The surface that this binder covers is a mostly helical face of an HTH marR-type domain-containing protein from Actinomycetes, a stretch where greasy side chains, small residues and charged groups lie close together. MarR-type domains are best known as DNA-binding regulators of transcription.

The target sequence is: MAEAQALSDDIGFLLSRVGGMVLGSVNKALVPTGLRVRSYSVLVLACEQAEGVNQRGVAATMGLDPSQIVGLVDELEERGLVVRTLDPSDRRNKLIAATDEGRRLRDDAKARVDAAHGRYFEGIPEAVVNQMRDTLQSIAFPAPPE

The starting binder, an 87-residue minibinder, is: MLEEVLRRVSPESRRAIRRMARAIERAAASGRLSSTLEIAYAINGLRIAYIDELPDVDNEQWNELFRILMEIGEEARRRHLRRLRRR

In silico complex, binder last:
Amino acid sequence: MAEAQALSDDIGFLLSRVGGMVLGSVNKALVPTGLRVRSYSVLVLACEQAEGVNQRGVAATMGLDPSQIVGLVDELEERGLVVRTLDPSDRRNKLIAATDEGRRLRDDAKARVDAAHGRYFEGIPEAVVNQMRDTLQSIAFPAPPE
Amino acid sequence: MLEEVLRRVSPESRRAIRRMARAIERAAASGRLSSTLEIAYAINGLRIAYIDELPDVDNEQWNELFRILMEIGEEARRRHLRRLRRR
């Protein structure tokens, strides 16, 4: 097998470590909002579409099982941040739609998350950050929807 | 060592950390984690999977916990290897 030089040089290890560190920082930034990383992510996705987003689509985007999404949506719904509605184009599907309060909280939370990200990448040229984003996007979402 | 970290965190985080420790130990003891790198990946993956169940575990506390979980995994891996040699 190919010999790993050192743990600190392994790209897979680096990705997993930095990923955990970023998520830890995001959770800390979210404390005033009462959201956590995953409930925040669901709320963001729910805000992206005026009519809401398909629950299975949320799970796919987040890379989670549908059962994990149900609990997150329950939390947000209990707080009045989202509602479940029927998909008008397919009544077998439920849509997760943000309420007005949900959109306001998303905006506040996003500002906090963006600030935490800005501090995390401080001192790194914007072009390098953009290249990293593009590379990670191509790996995570290799066939963009058409 | 693990007990020191557990005393400093919320009951929610404590429960998650115990699950993580058991998962690492069982996986390494059964041979599913057969290298230091695989143990490290598994530990970091568990932080990500449990991120919302670790509300008061910041990055500094995580660094300490990571080291402890690595020790747990490596000890379990050594036990697994010893069993294979006795076969």

Every structure and every binding effect described here is computed; none has been measured in a laboratory.

Helix 3 of the binder supplies most of the modelled interface. Its Leu37, Ala40 and Tyr41 lie near the target's Leu7, Asp10, Gly12 and Phe13. Asn44, Arg47 and Ile48 meet Ser16, Gly20 and Leu23, while Ala49, Ile51 and Asp52 reach Asn27 and the stretch from Arg36 to Arg38. Glu12 on helix 2, Pro55 in a loop, and Asn59, Asn63 and Phe66 on helix 4 complete the contact surface. Each variant below is compared with the best design so far, called the template.

When introduced into this binder, D52E is predicted to impair binding to the target. Asp52, late in helix 3, bonds through its side chain to the target backbone at Val37 and Arg38, and through its own backbone to Arg36. Glu52 keeps all of these contacts in the model, so they do not explain the loss. The longer side chain may simply fit less comfortably. The template keeps Asp52.

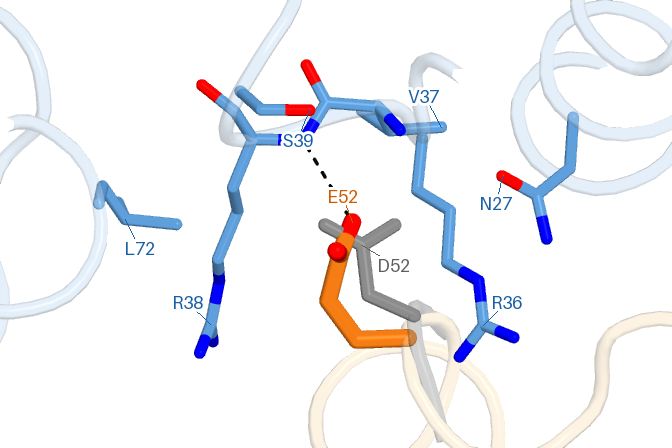
D52E, shown with target residues Arg36, Val37 and Arg38; the old side chain is gray, the new one orange and the target's residues blue. These views use one predicted model apiece and draw its polar contacts as dashes; the text counts only contacts that most of the models share.

For A40L, the takeaway is that predicted binding deteriorates severely. Ala40 is a small helix 3 residue resting against the target's Phe13. Leucine is also nonpolar, but the model cannot settle its position with any confidence. The likely problem is size: the space that accepts a methyl group may not admit a larger side chain. Ala40 stays.

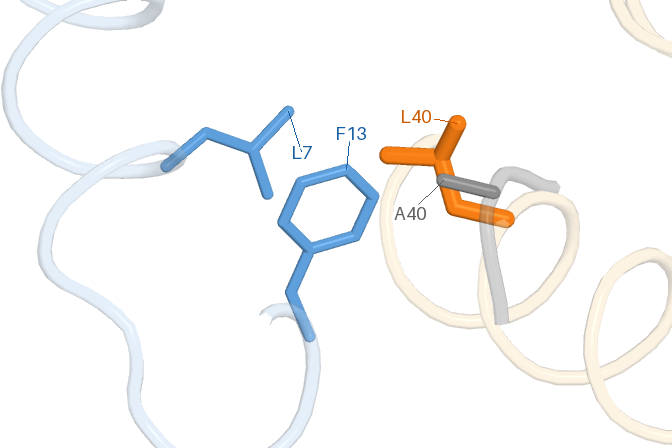
A40L, shown with target residues Leu7 and Phe13.

What the I48E variant does to binding, relative to the template, is reduce it, according to the prediction. Ile48, in the middle of helix 3, presses against the target's Leu23. Glu48 still touches that leucine, but now brings a negative charge to a greasy neighbor, which probably makes the contact less favorable. The template is unchanged.

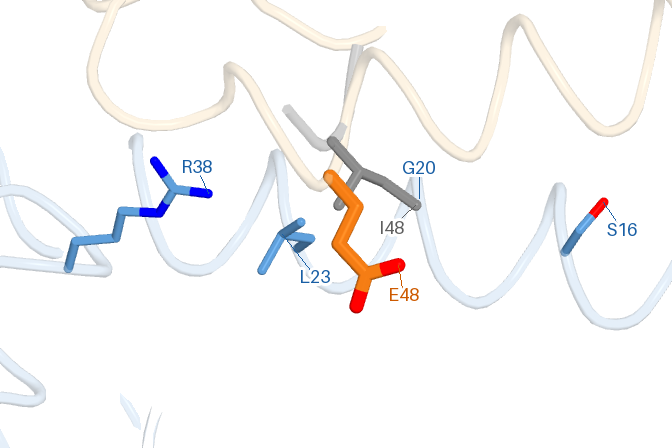
I48E, shown with target residues Ser16, Gly20, Leu23 and Arg38.

The effect of I48D on binding, judged against the same template, is predicted to be a large reduction. The contact between Ile48 and the target's Leu23 is again at stake, and this time the replacement has no reliably modelled position. Aspartate carries the same charge as glutamate with less hydrocarbon to set against Leu23, which may be why it fares so poorly. Ile48 remains.

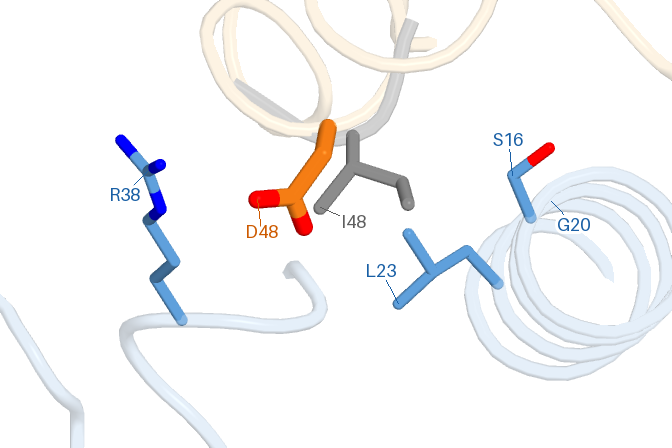
I48D, shown with target residues Ser16, Gly20, Leu23 and Arg38.

When introduced into this binder, I48A is predicted to impair binding. Alanine brings no charge, but it gives up the contact with the target's Leu23. The residue's backbone now bonds to Arg38 instead. That gain does not appear to make up for the lost greasy surface, a reasonable inference given how much smaller alanine is. The template still carries Ile48.

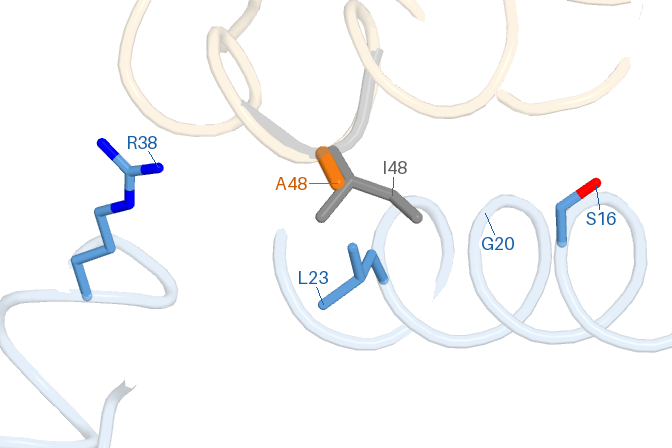
I48A, shown with target residues Ser16, Gly20, Leu23 and Arg38.

For R47V + A49K, a double edit in helix 3, the takeaway is a severe drop in predicted binding. In the template, the Arg47 side chain bonds to the target backbone at Gly20 and lies against that residue, while the backbone of Ala49 bonds to Arg38. Neither new side chain can be placed dependably. Valine cannot form a side-chain hydrogen bond, and Lys49 brings a positive charge near Arg38; either could contribute, and this variant cannot separate them. Neither edit is kept.

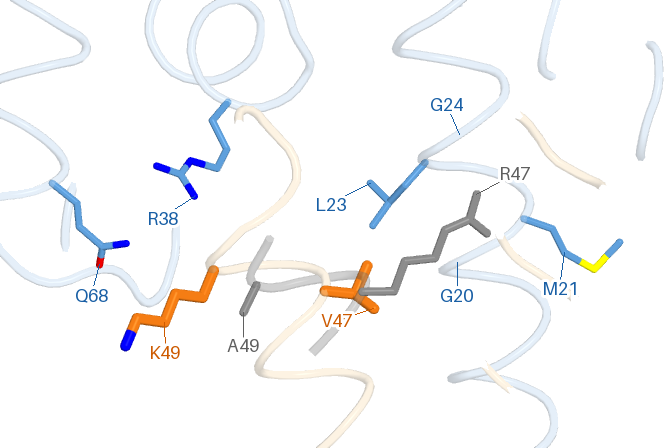
R47V + A49K, shown with target residues Gly20, Met21, Leu23 and Arg38.

What the I51L variant does to binding, relative to the template, is reduce it greatly, in the model's estimate. Ile51 touches the target's Leu23 and Val37, and its backbone bonds to Asn27. Leu51 keeps all of this and adds contact with Asn27, but the neighboring Asp52 loses its bond to the backbone of Val37. That loss may contribute, though the contacts hardly account for so large an effect. Ile51 stays.

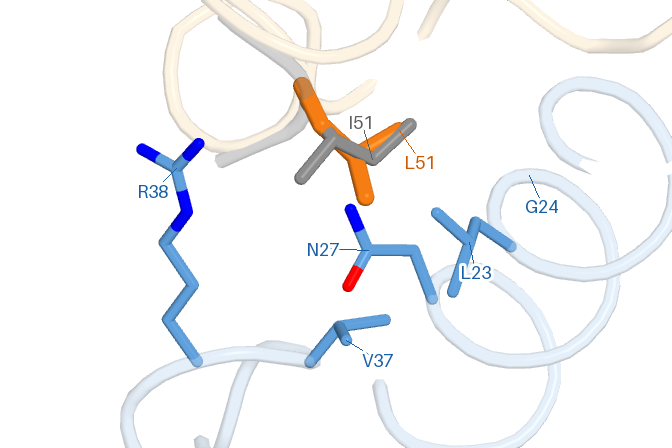
I51L, shown with target residues Leu23, Asn27, Val37 and Arg38.

The effect of Y41W on binding, judged against the template, is a predicted reduction. Tyr41, on helix 3, hydrogen-bonds to the target's Asp10 and lies against Gly12 and Phe13. Trp41 touches all three residues but makes no hydrogen bond to Asp10. A larger aromatic surface probably does not compensate for a poorly satisfied acidic group. Tyr41 is retained.

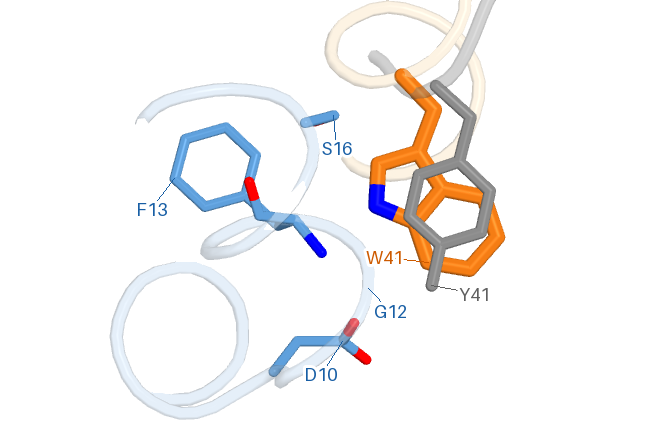
Y41W, shown with target residues Asp10, Gly12, Phe13 and Ser16.

When introduced into this binder, I51Y is predicted to impair binding severely. The template's isoleucine sits against the target's Leu23 and Val37, with its backbone bonded to Asn27. The tyrosine has no trustworthy modelled position. It is much bulkier than isoleucine and carries a polar hydroxyl, so poor accommodation is the likely explanation. The template is not altered.

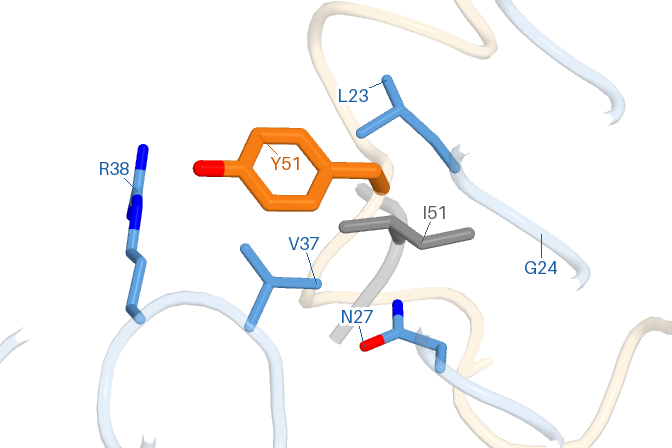
I51Y, shown with target residues Leu23, Gly24, Asn27 and Val37.

For E12G + F66M, the takeaway is that binding deteriorates, as predicted. Glu12, on helix 2, forms a salt bridge with the target's Arg36; Phe66, on helix 4, rests against Phe13. Gly12 and Met66 make no lasting contact with the target. Glycine has no charge to offer Arg36, and methionine lacks an aromatic ring to set against Phe13, but the share of each edit in the loss is unknown. Both original residues remain.

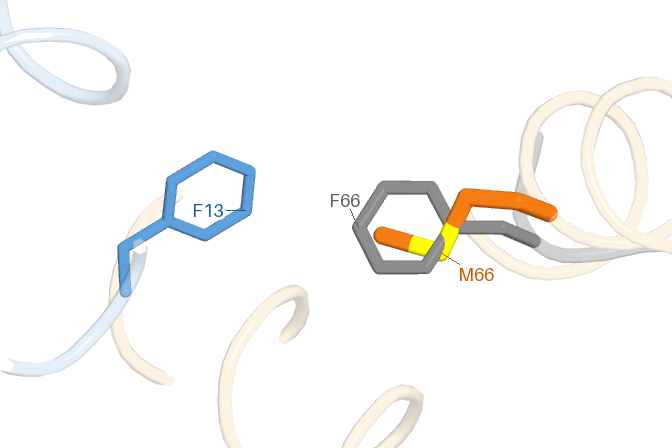
The F66M part of the double edit, shown with target residue Phe13.

What the R47T variant does to binding, relative to the template, is reduce it greatly, by prediction. Arg47 reaches the backbone of the target's Gly20 with its side chain. Threonine is polar too, but much shorter, and its placement is uncertain in the model. Lost reach is the probable cause. This single edit suggests that replacing Arg47 is enough to do serious harm, though it leaves the part played by A49K unresolved. Arg47 stays.

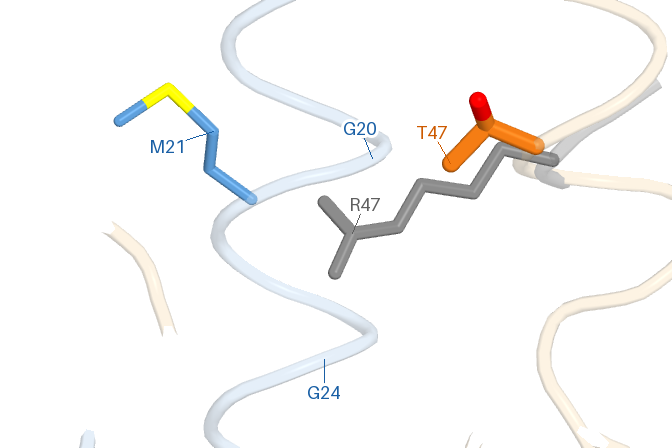
R47T, shown with target residues Gly20, Met21 and Gly24.

The effect of P55A on binding, judged against the template, is a predicted improvement. Pro55 sits in the loop after helix 3 and touches the target's Arg36; Ala55 does the same. Elsewhere, Ile51 loses its contact with Val37, so the contacts do not explain the gain. P55A is carried forward, and the template now has Ala55.

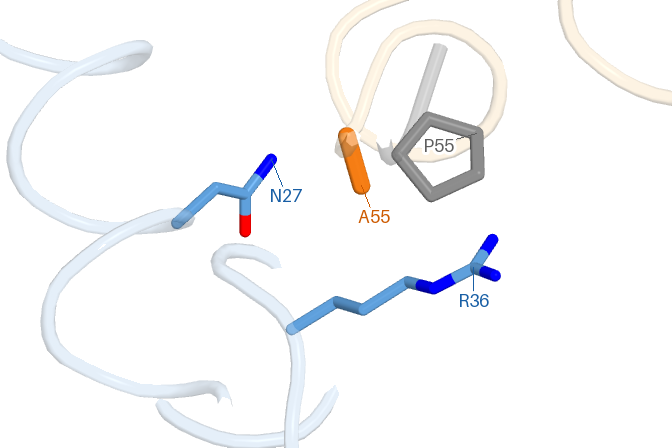
P55A, shown with target residues Asn27 and Arg36.

When introduced into the updated binder, N44D is predicted to impair binding. Asn44, on helix 3, hydrogen-bonds to the target's Ser16. Asp44 still touches Ser16 but loses that bond, while gaining a salt bridge with Arg17. The new charge pairing evidently does not secure a better prediction; the cost of burying a charge may outweigh it. Asn44 is kept alongside Ala55.

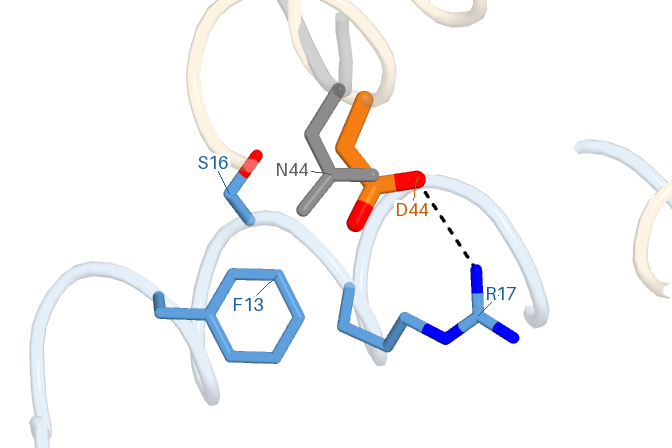
N44D, shown with target residues Phe13, Ser16 and Arg17.

For L37R + A40G, the takeaway is that predicted binding improves. Leu37, near the start of helix 3, touches the target's Leu7 and Asp10. Arg37 keeps both contacts and adds a salt bridge with Asp10, a natural match of opposite charges. Ala40 had touched Leu7 and Phe13; Gly40 only grazes Phe13. Asn44 also comes into contact with Arg17. The salt bridge is a plausible source of the gain, but the two edits are not tested apart. Both join Ala55 in the template.

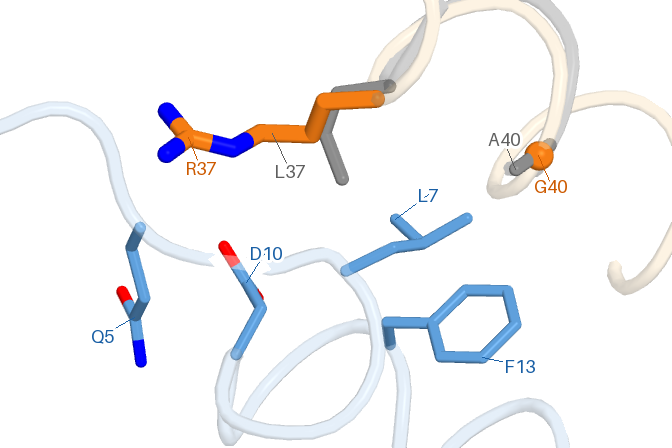
L37R + A40G, shown with target residues Leu7, Asp10 and Phe13.

What the D52A variant does to binding, relative to this template, is reduce it greatly, the model predicts. Here Asp52 also hydrogen-bonds to the target's Asn27, besides its side-chain bonds to the backbone of Val37 and Arg38. Alanine has no polar group to replace them, and its own position is poorly defined. Losing that hydrogen bonding is the likely reason. Asp52 remains.

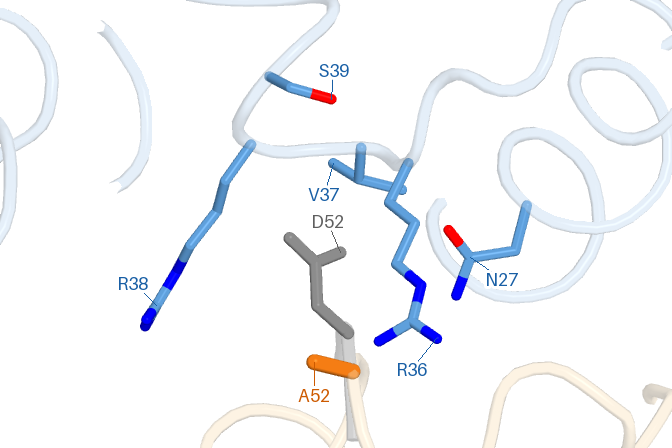
D52A, shown with target residues Asn27, Arg36, Val37 and Arg38.

The effect of Y41R on binding, judged against the template, is a predicted improvement. Tyr41's hydrogen bond to the target's Asp10 gives way to a salt bridge from Arg41, which still lies against Gly12 and Phe13. Nearby, Asn44 now touches Phe13 and Ile48 touches Ser16. Positive charge facing Asp10 probably helps. Y41R is carried forward with L37R, A40G and P55A.

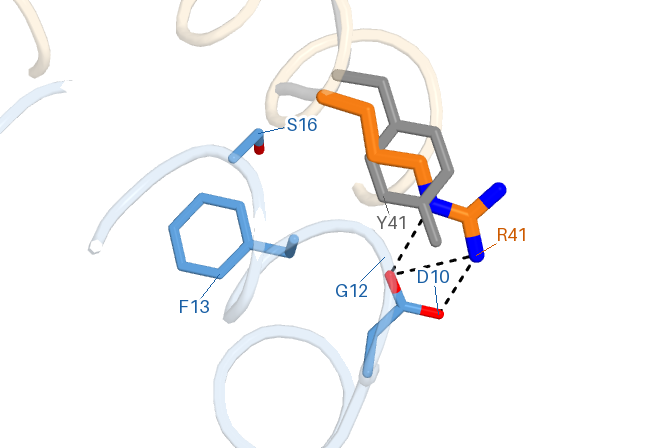
Y41R, shown with target residues Asp10, Gly12, Phe13 and Ser16.

This last variant is the best design overall, and its predicted binding is far better than that of the starting binder. Its sequence is: MLEEVLRRVSPESRRAIRRMARAIERAAASGRLSSTREIGRAINGLRIAYIDELADVDNEQWNELFRILMEIGEEARRRHLRRLRRR

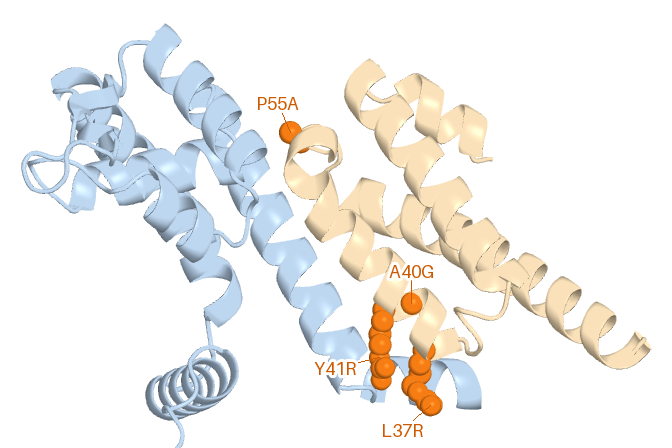
The whole final complex, with the target in pale blue, the binder in pale orange, and the side chains that differ from the start as orange spheres.

In the final model, Arg41 holds the salt bridge with the target's Asp10, while Arg37 still touches Asp10 and Leu7. One blemish is the binder's Glu74, which lies close to the target's Glu3, a pairing of like charges.

What this target wants, so far as the predictions show, is a helix whose side chains change character along its length. Near Asp10, they favor positive charge: arginine at position 41 outperforms tyrosine, and tryptophan falls below it. Arginine at 37 fits the same picture, though it was tested only together with A40G. Position 40, facing Phe13, should stay small; leucine is strongly disfavored, while glycine's own contribution is unknown.

Further along, position 44 favors a neutral, polar asparagine beside Ser16 over an aspartate, even one that pairs with Arg17. Position 47 calls for arginine's long reach to the backbone of Gly20. Against Leu23, position 48 favors the greasy bulk of isoleucine over alanine or an acid, and position 51 favors isoleucine over leucine or tyrosine. Position 52 needs aspartate for the backbone at Val37 and Arg38: glutamate is worse and alanine far worse. In the loop, alanine at 55 is preferred to proline, for reasons the contacts leave open.

At the edges, Glu12 opposite Arg36 and Phe66 against Phe13 are worth keeping as a pair, since their separate worth is untested. Asn59 and Asn63, which hydrogen-bond to the target, were never varied. The changes to avoid are bulk at 40, acidic charge against Leu23, and any shortening of the side chains at 47 and 52.